Scientist: The site on this toxin mixes greasy side chains with histidines and charges of both signs. A binder has to cover the nonpolar surface while giving the polar groups suitable partners. Ours is an antibody Fv, numbered sequentially along each chain.

Toxin: MKVHPSALKHGVSQEDAAQAADWPQWIEPLDDEDDWPHRQLRLGFDTNARLLETVVLVFESGAELVIHAMPARKQFWELLP

Starting design: VH: QVQLQESGPGLVKPSETLSLTCTVSGFSVSRYNGHWVRQAPGKGLEWLGVIDTGEFPHYNTPFTSRLTISVDTSKNQFSLKLSSVTAADTAVYYCAREDFFTLGHWGQGTLVTVSS VL: EIVLTQSPDFQSVTPKEKVTITCRASQSVGDYLHWYQQKPDQSPKLLIKHASTLQSGIPSRFSGSGSGTDFTLTINSLEAEDAATYYCQQGYSLLWTFGQGTKLEIK

Predicted starting complex, target first:
């Protein structure tokens, strides 16, 4: 999982952002358009079992790039089973 | 479909606070990063800052002490406040939506003049 | 801060000619380099995204190339409506920057 520098602005490490994005518990599409790339909101756990929200670009090739990562806001915890 | 529109006073006195609102339609401010860019008369584009989908702002270095960018998701708006303005802050102010590290959708811009 | 330096600052050109504008970044920005056109009294308009991808609705006479630090915007067979100021922008770093602009005029 590649991580764009802009994803690190909330103090989440590259390793933690990549792990949370690679092993999501929840995925929600964000874009209304058909054009690539597509954005996804992902909820996943970091290396310390902290729930993160990430935004991931998914390219037509299947490549993925994390562009946002932060501790998951309380409202998103309700999306987990 | 996607639209952004700046609003606020066109004239601000020196030392006061410049306050602008960007009202958007065709998308939710909670799903896209919102940017502010300004352009002094006859000059180039200057990036001011962004508010991300987590509601966290980032400011261009010269503005970190004077600039506040905020979002109101219930009104589908994001806003700019610039304190302690001088004549150097006279510019056209644009809001814009980020699309994959670009600014693909812009407001029409609003001129703000700082004058006694 | 990543500084973007455009060249030239100004160019007077004849219709139908090929125009080349360059943008040099002070450090690598990958392909996160984008080009905008701005006509007088108008908002900037995105032309080229990610170095070389033409934005929807933009005429094919516009093209972009480069990666890393050196980028080029090309206008093949310039038209009168292409008289405008052109800006490059990097979206690689947390703090975005624009080039100083290149103004094109028609002779």
């Amino acid at each position: 999982m590649k991580v764009h520098p802009s994803a690190l602005k909330h103090g989440v490490s590259q390793e933690d952002a990549a792990q949370a994005a690679d092993w999501p518990q929840w995925i929600e599409p964000l874009d209304d358009e058909d054009d690539w790339p597509h954005r996804q909101l992902r909820l996943g756990f970091d290396t310390n079992a902290r729930l993160l929200e990430t935004v991931v670009l998914v390219f037509e090739s299947g490549a993925e790039l994390v562009i946002h990562a932060m501790p998951a806001r309380k409202q998103f915890w309700e999306l987990l089973p | 479909q996607v639209q952004l529109q700046e609003s606020g006073p066109g004239l601000v006195k020196p030392s006061e606070t410049l306050s602008l609102t960007c009202t958007v339609s065709g998308f939710s401010v909670s799903r896209y990063n919102g940017h502010w860019v300004r352009q002094a008369p006859g000059k180039g584009l200057e990036w001011l800052g962004v508010i991300d989908t987590g509601e966290f702002p980032h400011y261009n270095t010269p503005f970190t002490s004077r600039l506040t960018i905020s979002v109101d998701t219930s009104k589908n708006q994001f806003s700019l406040k610039l304190s302690s303005v001088t004549a150097a802050d006279t510019a056209v102010y644009y809001c814009a939506r980020e699309d994959f590290f670009t600014l693909g959708h812009w407001g029409q811009g609003t001129l703000v003049t700082v004058s006694s | 801060e990543i500084v973007l330096t455009q060249s030239p600052d100004f160019q007077s050109v004849t219709p139908k000619e090929k125009v080349t504008i360059t943008c040099r970044a002070s450090q690598s920005v990958g392909d996160y380099l984008h080009w905008y056109q701005q006509k007088p009294d108008q908002s900037p308009k995105l032309l080229i995204k990610h170095a070389s991808t033409l934005q929807s609705g933009i005429p094919s006479r516009f093209s972009g190339s480069g990666s890393g630090t050196d980028f080029t915007l090309t206008i093949n067979s310039l038209e009168a409506e292409d008289a405008a100021t052109y800006y490059c922008q990097q979206g690689y770093s947390l703090l975005w920057t624009f080039g100083q602009g290149t103004k094109l005029e028609i002779k």

Colleague: Every structure and outcome here is a prediction, with no measured affinity behind it.

Scientist: The first step changes VH Asp52 to Tyr and VL Tyr92 to Leu. What happens?

Colleague: The calculation strongly disfavors it. VH Asp52, in CDR-H2, ordinarily forms a salt bridge with toxin Lys9 and a hydrogen bond with toxin His10, while VL Tyr92, in CDR-L3, rests on toxin Pro5. The variant has no reliable modelled placement, but losing the charge pair is a plausible cost.

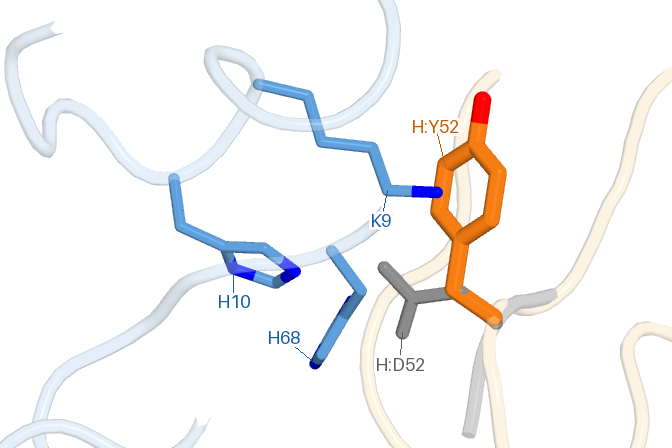
VH Asp52 to Tyr is overlaid on the earlier pose near toxin Lys9, His10 and His68, with the old side chain gray, the new orange and the toxin's residues blue. Throughout, dashed lines are the polar contacts of just the one model drawn; the text counts only contacts that most of the models share.

Scientist: What about VL Tyr92 to Phe alone?

Colleague: That is neutral, so the start remains the working design. The ring still meets toxin Pro5, and the backbone gains a hydrogen bond to toxin His4. The hydroxyl seems dispensable.

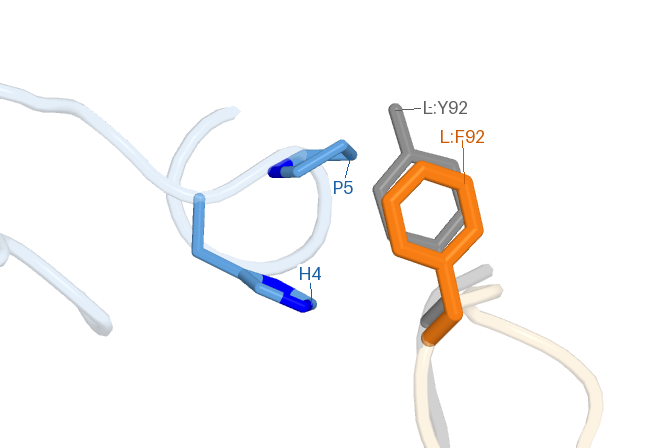
VL Tyr92 to Phe is shown beside toxin His4 and Pro5.

Scientist: And VH Arg31 to Gly with VH Thr53 to Asn?

Colleague: Heavily disfavored. In the working design, VH Arg31 in CDR-H1 pairs with toxin Glu28 and hydrogen-bonds to the backbone of toxin Leu30. Its own backbone bonds to toxin Arg39, and that of VH Thr53 to toxin Arg73. Glycine cannot supply the salt bridge, though the new geometry is uncertain and either mutation could be responsible.

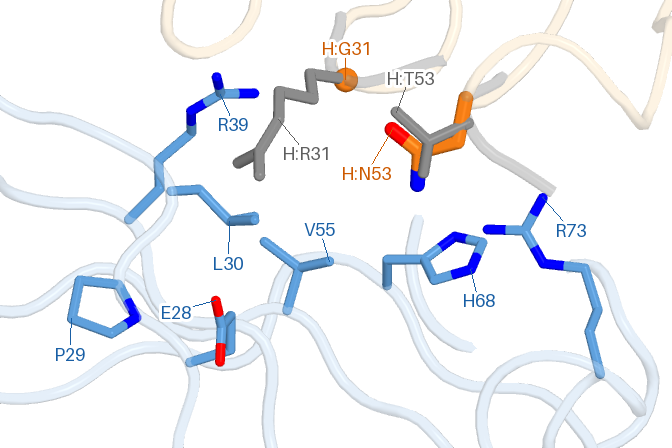
VH Arg31 to Gly and Thr53 to Asn appear with toxin Glu28, Leu30, Arg39 and Arg73.

Scientist: How do VH Glu55 to Tyr and VH Phe56 to Tyr fare?

Colleague: They are disfavored. Before the change, these CDR-H2 residues graze toxin Arg73 and lie against toxin His10, respectively. No dependable arrangement emerges afterward, and the old contacts leave the cause unclear.

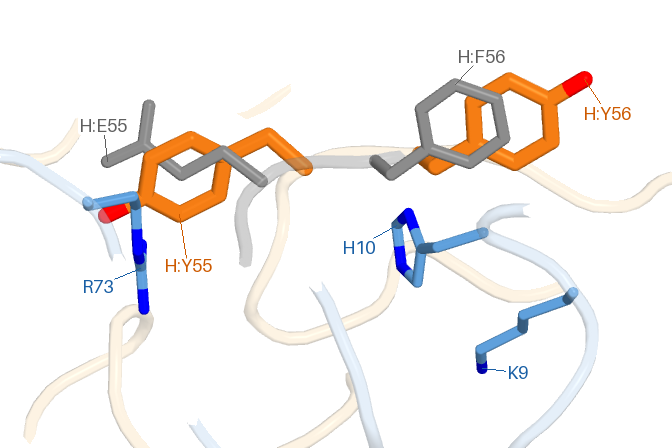
VH Glu55 to Tyr and Phe56 to Tyr are drawn with toxin Lys9, His10 and Arg73.

Scientist: Take VH Asp52 to Gln with VL Tyr92 to His.

Colleague: That pair is strongly disfavored, and its placement is uncertain. Glutamine can hydrogen-bond but offers toxin Lys9 no negative charge. I suspect that loss, although the ring against toxin Pro5 changes too.

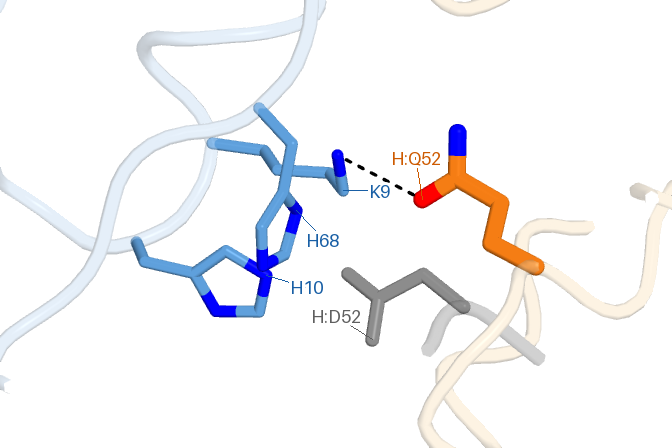
VH Asp52 to Gln is shown near toxin Lys9, His10 and His68.

Scientist: What does VH His58 to Arg do?

Colleague: The calculation disfavors it by a wide margin. The histidine, in CDR-H2, lies against toxin Lys9. Arginine would bring a long, positive side chain beside that lysine, so repulsion is a reasonable inference, though there is no trustworthy pose to confirm it.

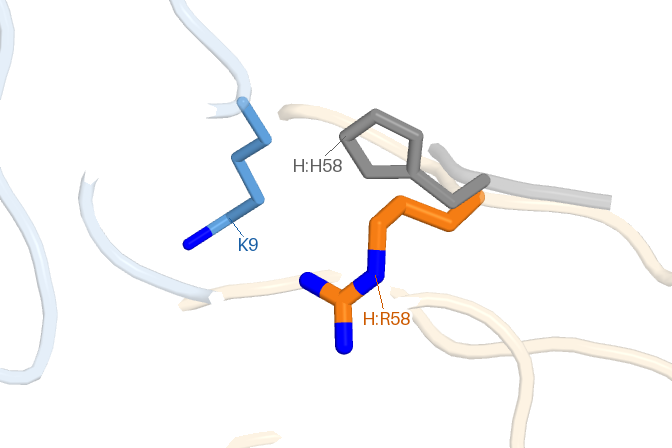
VH His58 to Arg appears beside toxin Lys9.

Scientist: And VH Tyr32 to Asp with VH Asp52 to Leu?

Colleague: Strongly disfavored. The step removes a CDR-H1 ring resting on toxin Arg39, along with the carboxylate serving toxin Lys9 and His10, and the new contacts are unresolved. Each replacement of VH Asp52 fares badly, but always alongside another mutation.

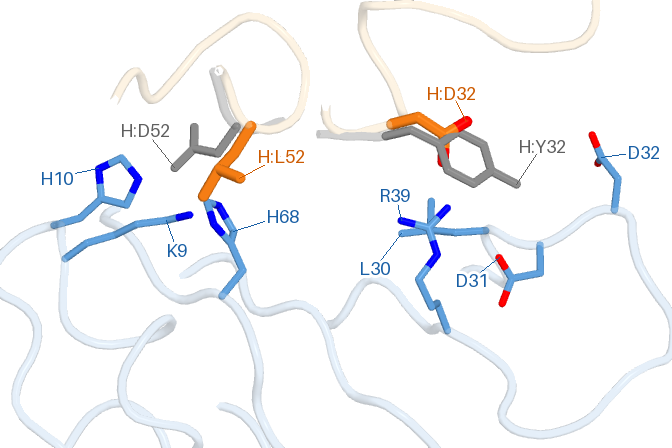
VH Tyr32 to Asp and Asp52 to Leu are overlaid on the earlier pose, with toxin Lys9, His10, Asp32 and Arg39.

Scientist: How about VL Tyr92 to Ile?

Colleague: The calculation is indifferent, and the working design stays. Isoleucine only brushes toxin His4 and Pro5, suggesting that the tyrosine's fuller contact with that proline contributes little.

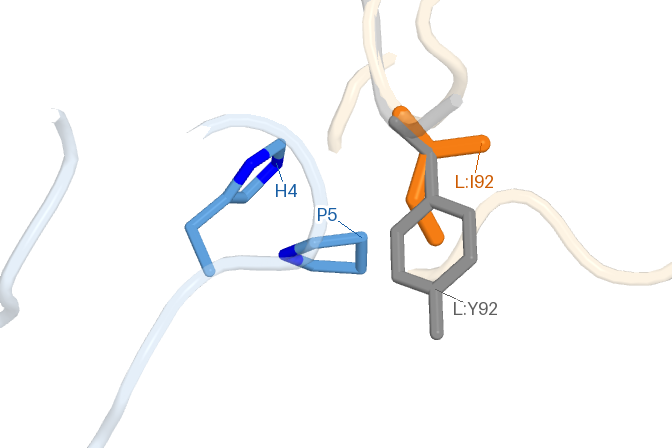
VL Tyr92 to Ile is drawn with toxin His4 and Pro5.

Scientist: Next comes VH Phe100 to Leu with VL Tyr92 to Leu.

Colleague: It comes out about even and is not kept. In CDR-H3, VH Leu100 retains toxin Pro37 and Leu57 but loses toxin Phe59. VL Leu92 sits against toxin His4 and Pro5. Neither position appears to require a ring.

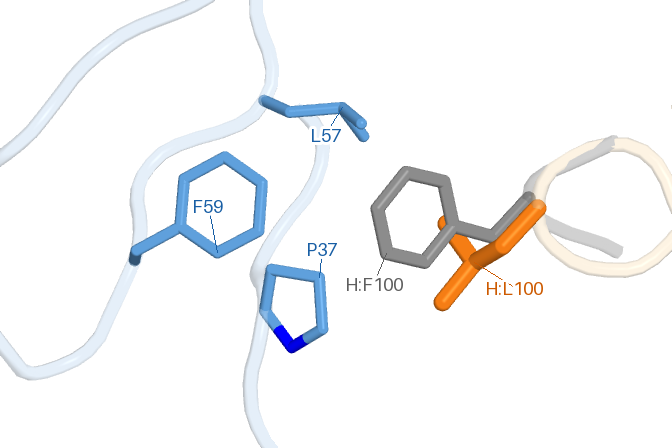
VH Phe100 to Leu is shown among toxin Pro37, Leu57 and Phe59.

Scientist: How does VH Gly54 to Trp with VL Tyr32 to Thr turn out?

Colleague: It is heavily disfavored by the calculation. VH Gly54, in CDR-H2, skims toxin His68, Met70 and Arg73, while VL Tyr32, in CDR-L1, rests against toxin His4. There may be no room for tryptophan where glycine sits, and threonine may be too small to replace the ring. With no reliable model of the variant, either could be the cause.

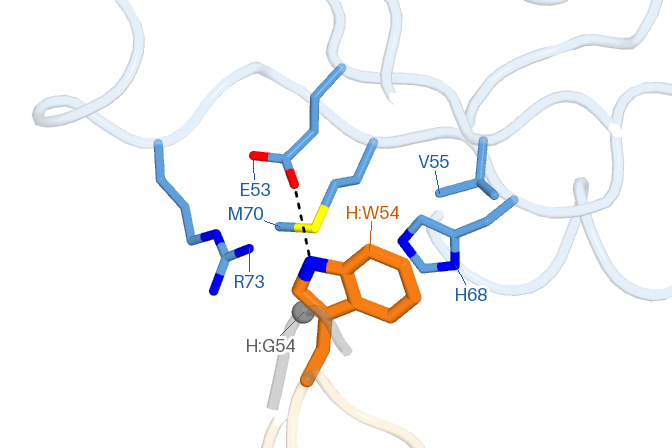
VH Gly54 to Trp is drawn near toxin His68, Met70 and Arg73.

Scientist: What of VH Phe56 to Ile with VH His58 to Asp?

Colleague: This step is favored and becomes the working design. VH Ile56 preserves the contact with toxin His10, while VH Asp58 makes a salt bridge to toxin Lys9, which histidine merely leans on. Charge complementarity would fit the arginine result, although neither mutation is isolated. The gain comes despite VH Asp99 now lying near the like charge of toxin Glu33.

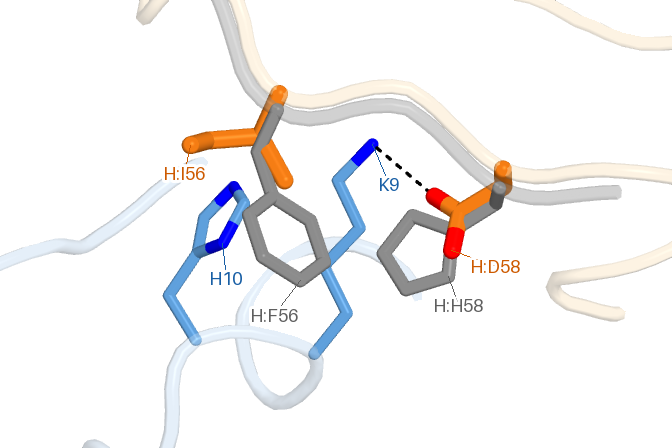
VH Phe56 to Ile and His58 to Asp are shown beside toxin Lys9 and His10.

Scientist: And VH Phe100 to Val with VL Gly30 to Glu?

Colleague: The calculation favors the pair, and both carry forward. Valine keeps toxin Pro37 and Leu57 while giving up toxin Phe59. VL Glu30, in CDR-L1, just reaches toxin Lys2, where glycine has no lasting contact. The close approach of VH Asp99 to toxin Glu33 also disappears. Better electrostatics may contribute, but the credit cannot be divided.

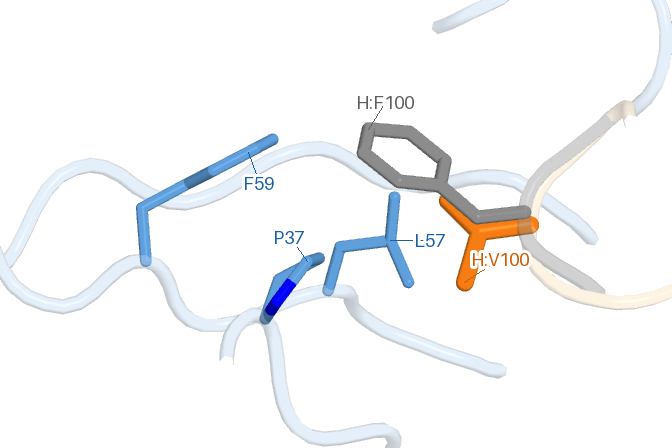
VH Phe100 to Val appears with toxin Pro37, Leu57 and Phe59.

Scientist: What follows from VH Phe101 to Ile?

Colleague: It is strongly favored and joins the working design. This CDR-H3 residue keeps toxin His4 and Ile67 and adds toxin Leu57, so a branched side chain may fit the nonpolar strand residues better than a flat ring. Hydrogen bonds also appear from VH Tyr32 to the toxin Leu30 backbone, VH Thr53 to toxin His68, and the VH Ile56 backbone to toxin Lys9. Meanwhile VH Arg31 loses its bond to toxin Leu30, and VL Tyr92 leaves toxin Pro5. The wider interface seems to resettle.

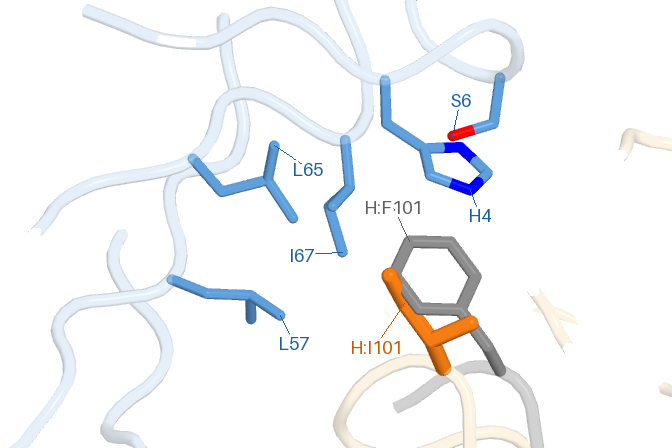
VH Phe101 to Ile is shown with toxin His4, Leu57, Leu65 and Ile67.

Scientist: How does VH Ile56 to Gln compare?

Colleague: About level, so isoleucine stays. Glutamine loses toxin His10 but keeps both the packing and the backbone hydrogen bond with toxin Lys9. That bond needs no particular side chain, which may explain the tolerance.

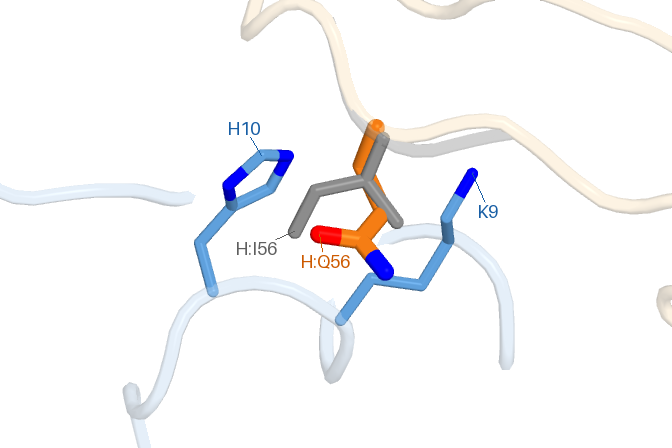
VH Ile56 to Gln is drawn beside toxin Lys9 and His10.

Scientist: And VH Ile56 to Leu with VL Tyr92 to Val?

Colleague: Neither favored nor disfavored, and not adopted. Leucine reproduces the contacts with toxin Lys9 and His10, and valine retains the backbone bond to toxin His4. VL Lys49 slips off toxin Pro37 without evident cost.

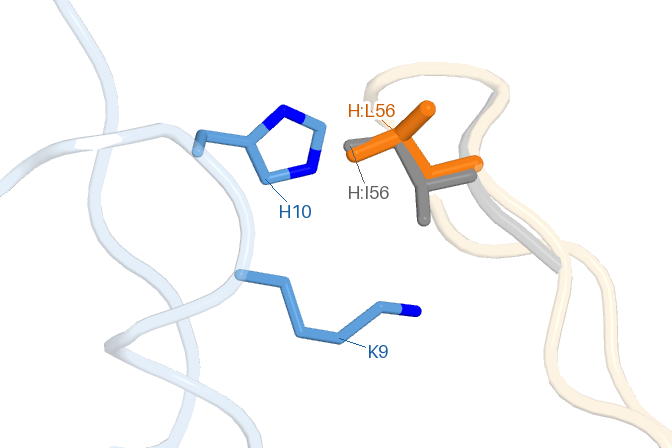
VH Ile56 to Leu appears near toxin Lys9 and His10.

Scientist: What about VH Asp58 to Val with VL His50 to Tyr?

Colleague: The calculation has no clear preference, so the working design stands. Valine touches toxin Lys9 without the salt bridge, and the CDR-L2 tyrosine covers toxin Pro37 and Phe59 as histidine does. New packing joins VH Asp52 to toxin Lys9 and VH Val100 to toxin Arg39. The VH Ile56 backbone bond goes, as does the packing of VL Lys49 and Ser56 against toxin Pro37 and Asp35. Either the bridge is dispensable or other changes compensate.

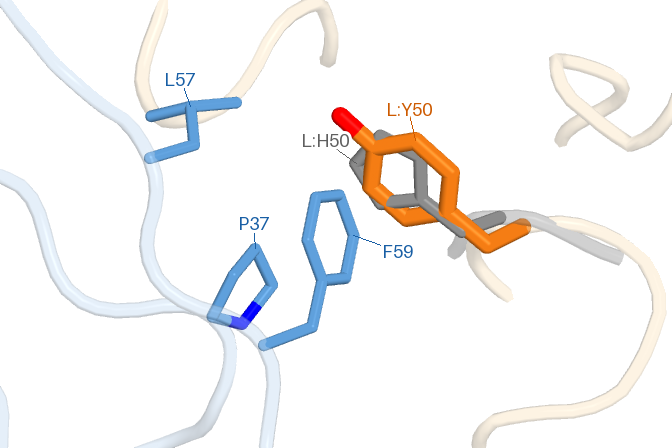
VL His50 to Tyr is shown with toxin Pro37, Leu57 and Phe59.

Scientist: And VH Gly54 to Gln with VL Gln55 to Thr?

Colleague: Strongly disfavored. The new glutamine presses against toxin His10 and Met70, which glycine only skims. VL Thr55 keeps a faint contact with toxin Asp35 but loses toxin Glu33. Although VH Val100 gains toxin Arg39, VH Arg31 loses toxin Glu28 and Leu30, and VH Tyr32 loses its bond to that leucine. Bulk at VH position 54 may pry CDR-H1 away, which would also fit the tryptophan result, though the VL mutation could contribute.

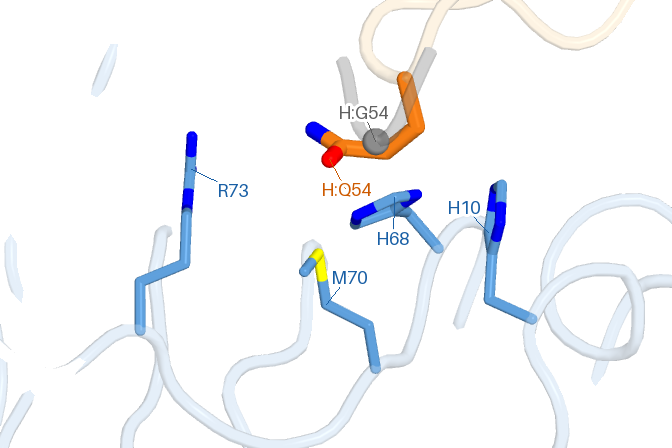
VH Gly54 to Gln is drawn among toxin His10, His68, Met70 and Arg73.

Scientist: Which design comes out best overall?

Colleague: The one combining VH Phe56 to Ile, His58 to Asp, Phe100 to Val and Phe101 to Ile with VL Gly30 to Glu. It is strongly favored over the start, and its interface is confidently predicted.

Final design: VH: QVQLQESGPGLVKPSETLSLTCTVSGFSVSRYNGHWVRQAPGKGLEWLGVIDTGEIPDYNTPFTSRLTISVDTSKNQFSLKLSSVTAADTAVYYCAREDVITLGHWGQGTLVTVSS VL: EIVLTQSPDFQSVTPKEKVTITCRASQSVEDYLHWYQQKPDQSPKLLIKHASTLQSGIPSRFSGSGSGTDFTLTINSLEAEDAATYYCQQGYSLLWTFGQGTKLEIK

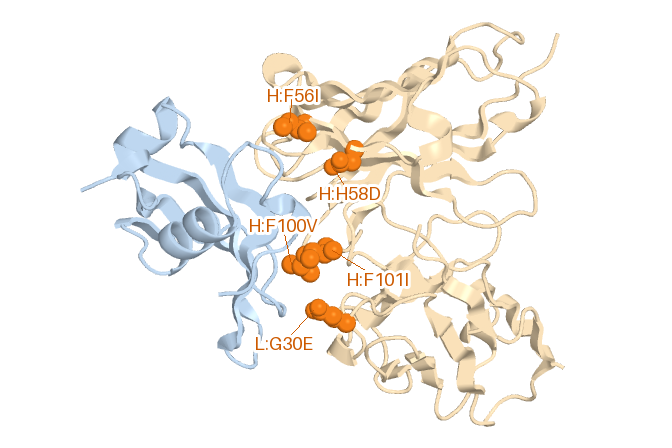
The whole complex shows the toxin in pale blue, the binder in pale orange and side chains differing from the start as orange spheres.

Scientist: So what does this toxin want from a binder?

Colleague: The predictions favor branched nonpolar side chains in CDR-H3, most clearly VH Ile101 against toxin Leu57 and Ile67, with VH Val100 beside toxin Pro37. They favor designs with complementary charges: VH Asp52 and the more replaceable VH Asp58 at toxin Lys9, VH Arg31 at toxin Glu28, and VL Glu30, which pairs with toxin Lys2 in the final model. VH position 56 and VL position 92 accept several side chains. The predictions argue against arginine at VH position 58 and, on the evidence of paired mutations, against removing VH Asp52, VH Arg31 or Tyr32 of either VH or VL, or enlarging VH Gly54.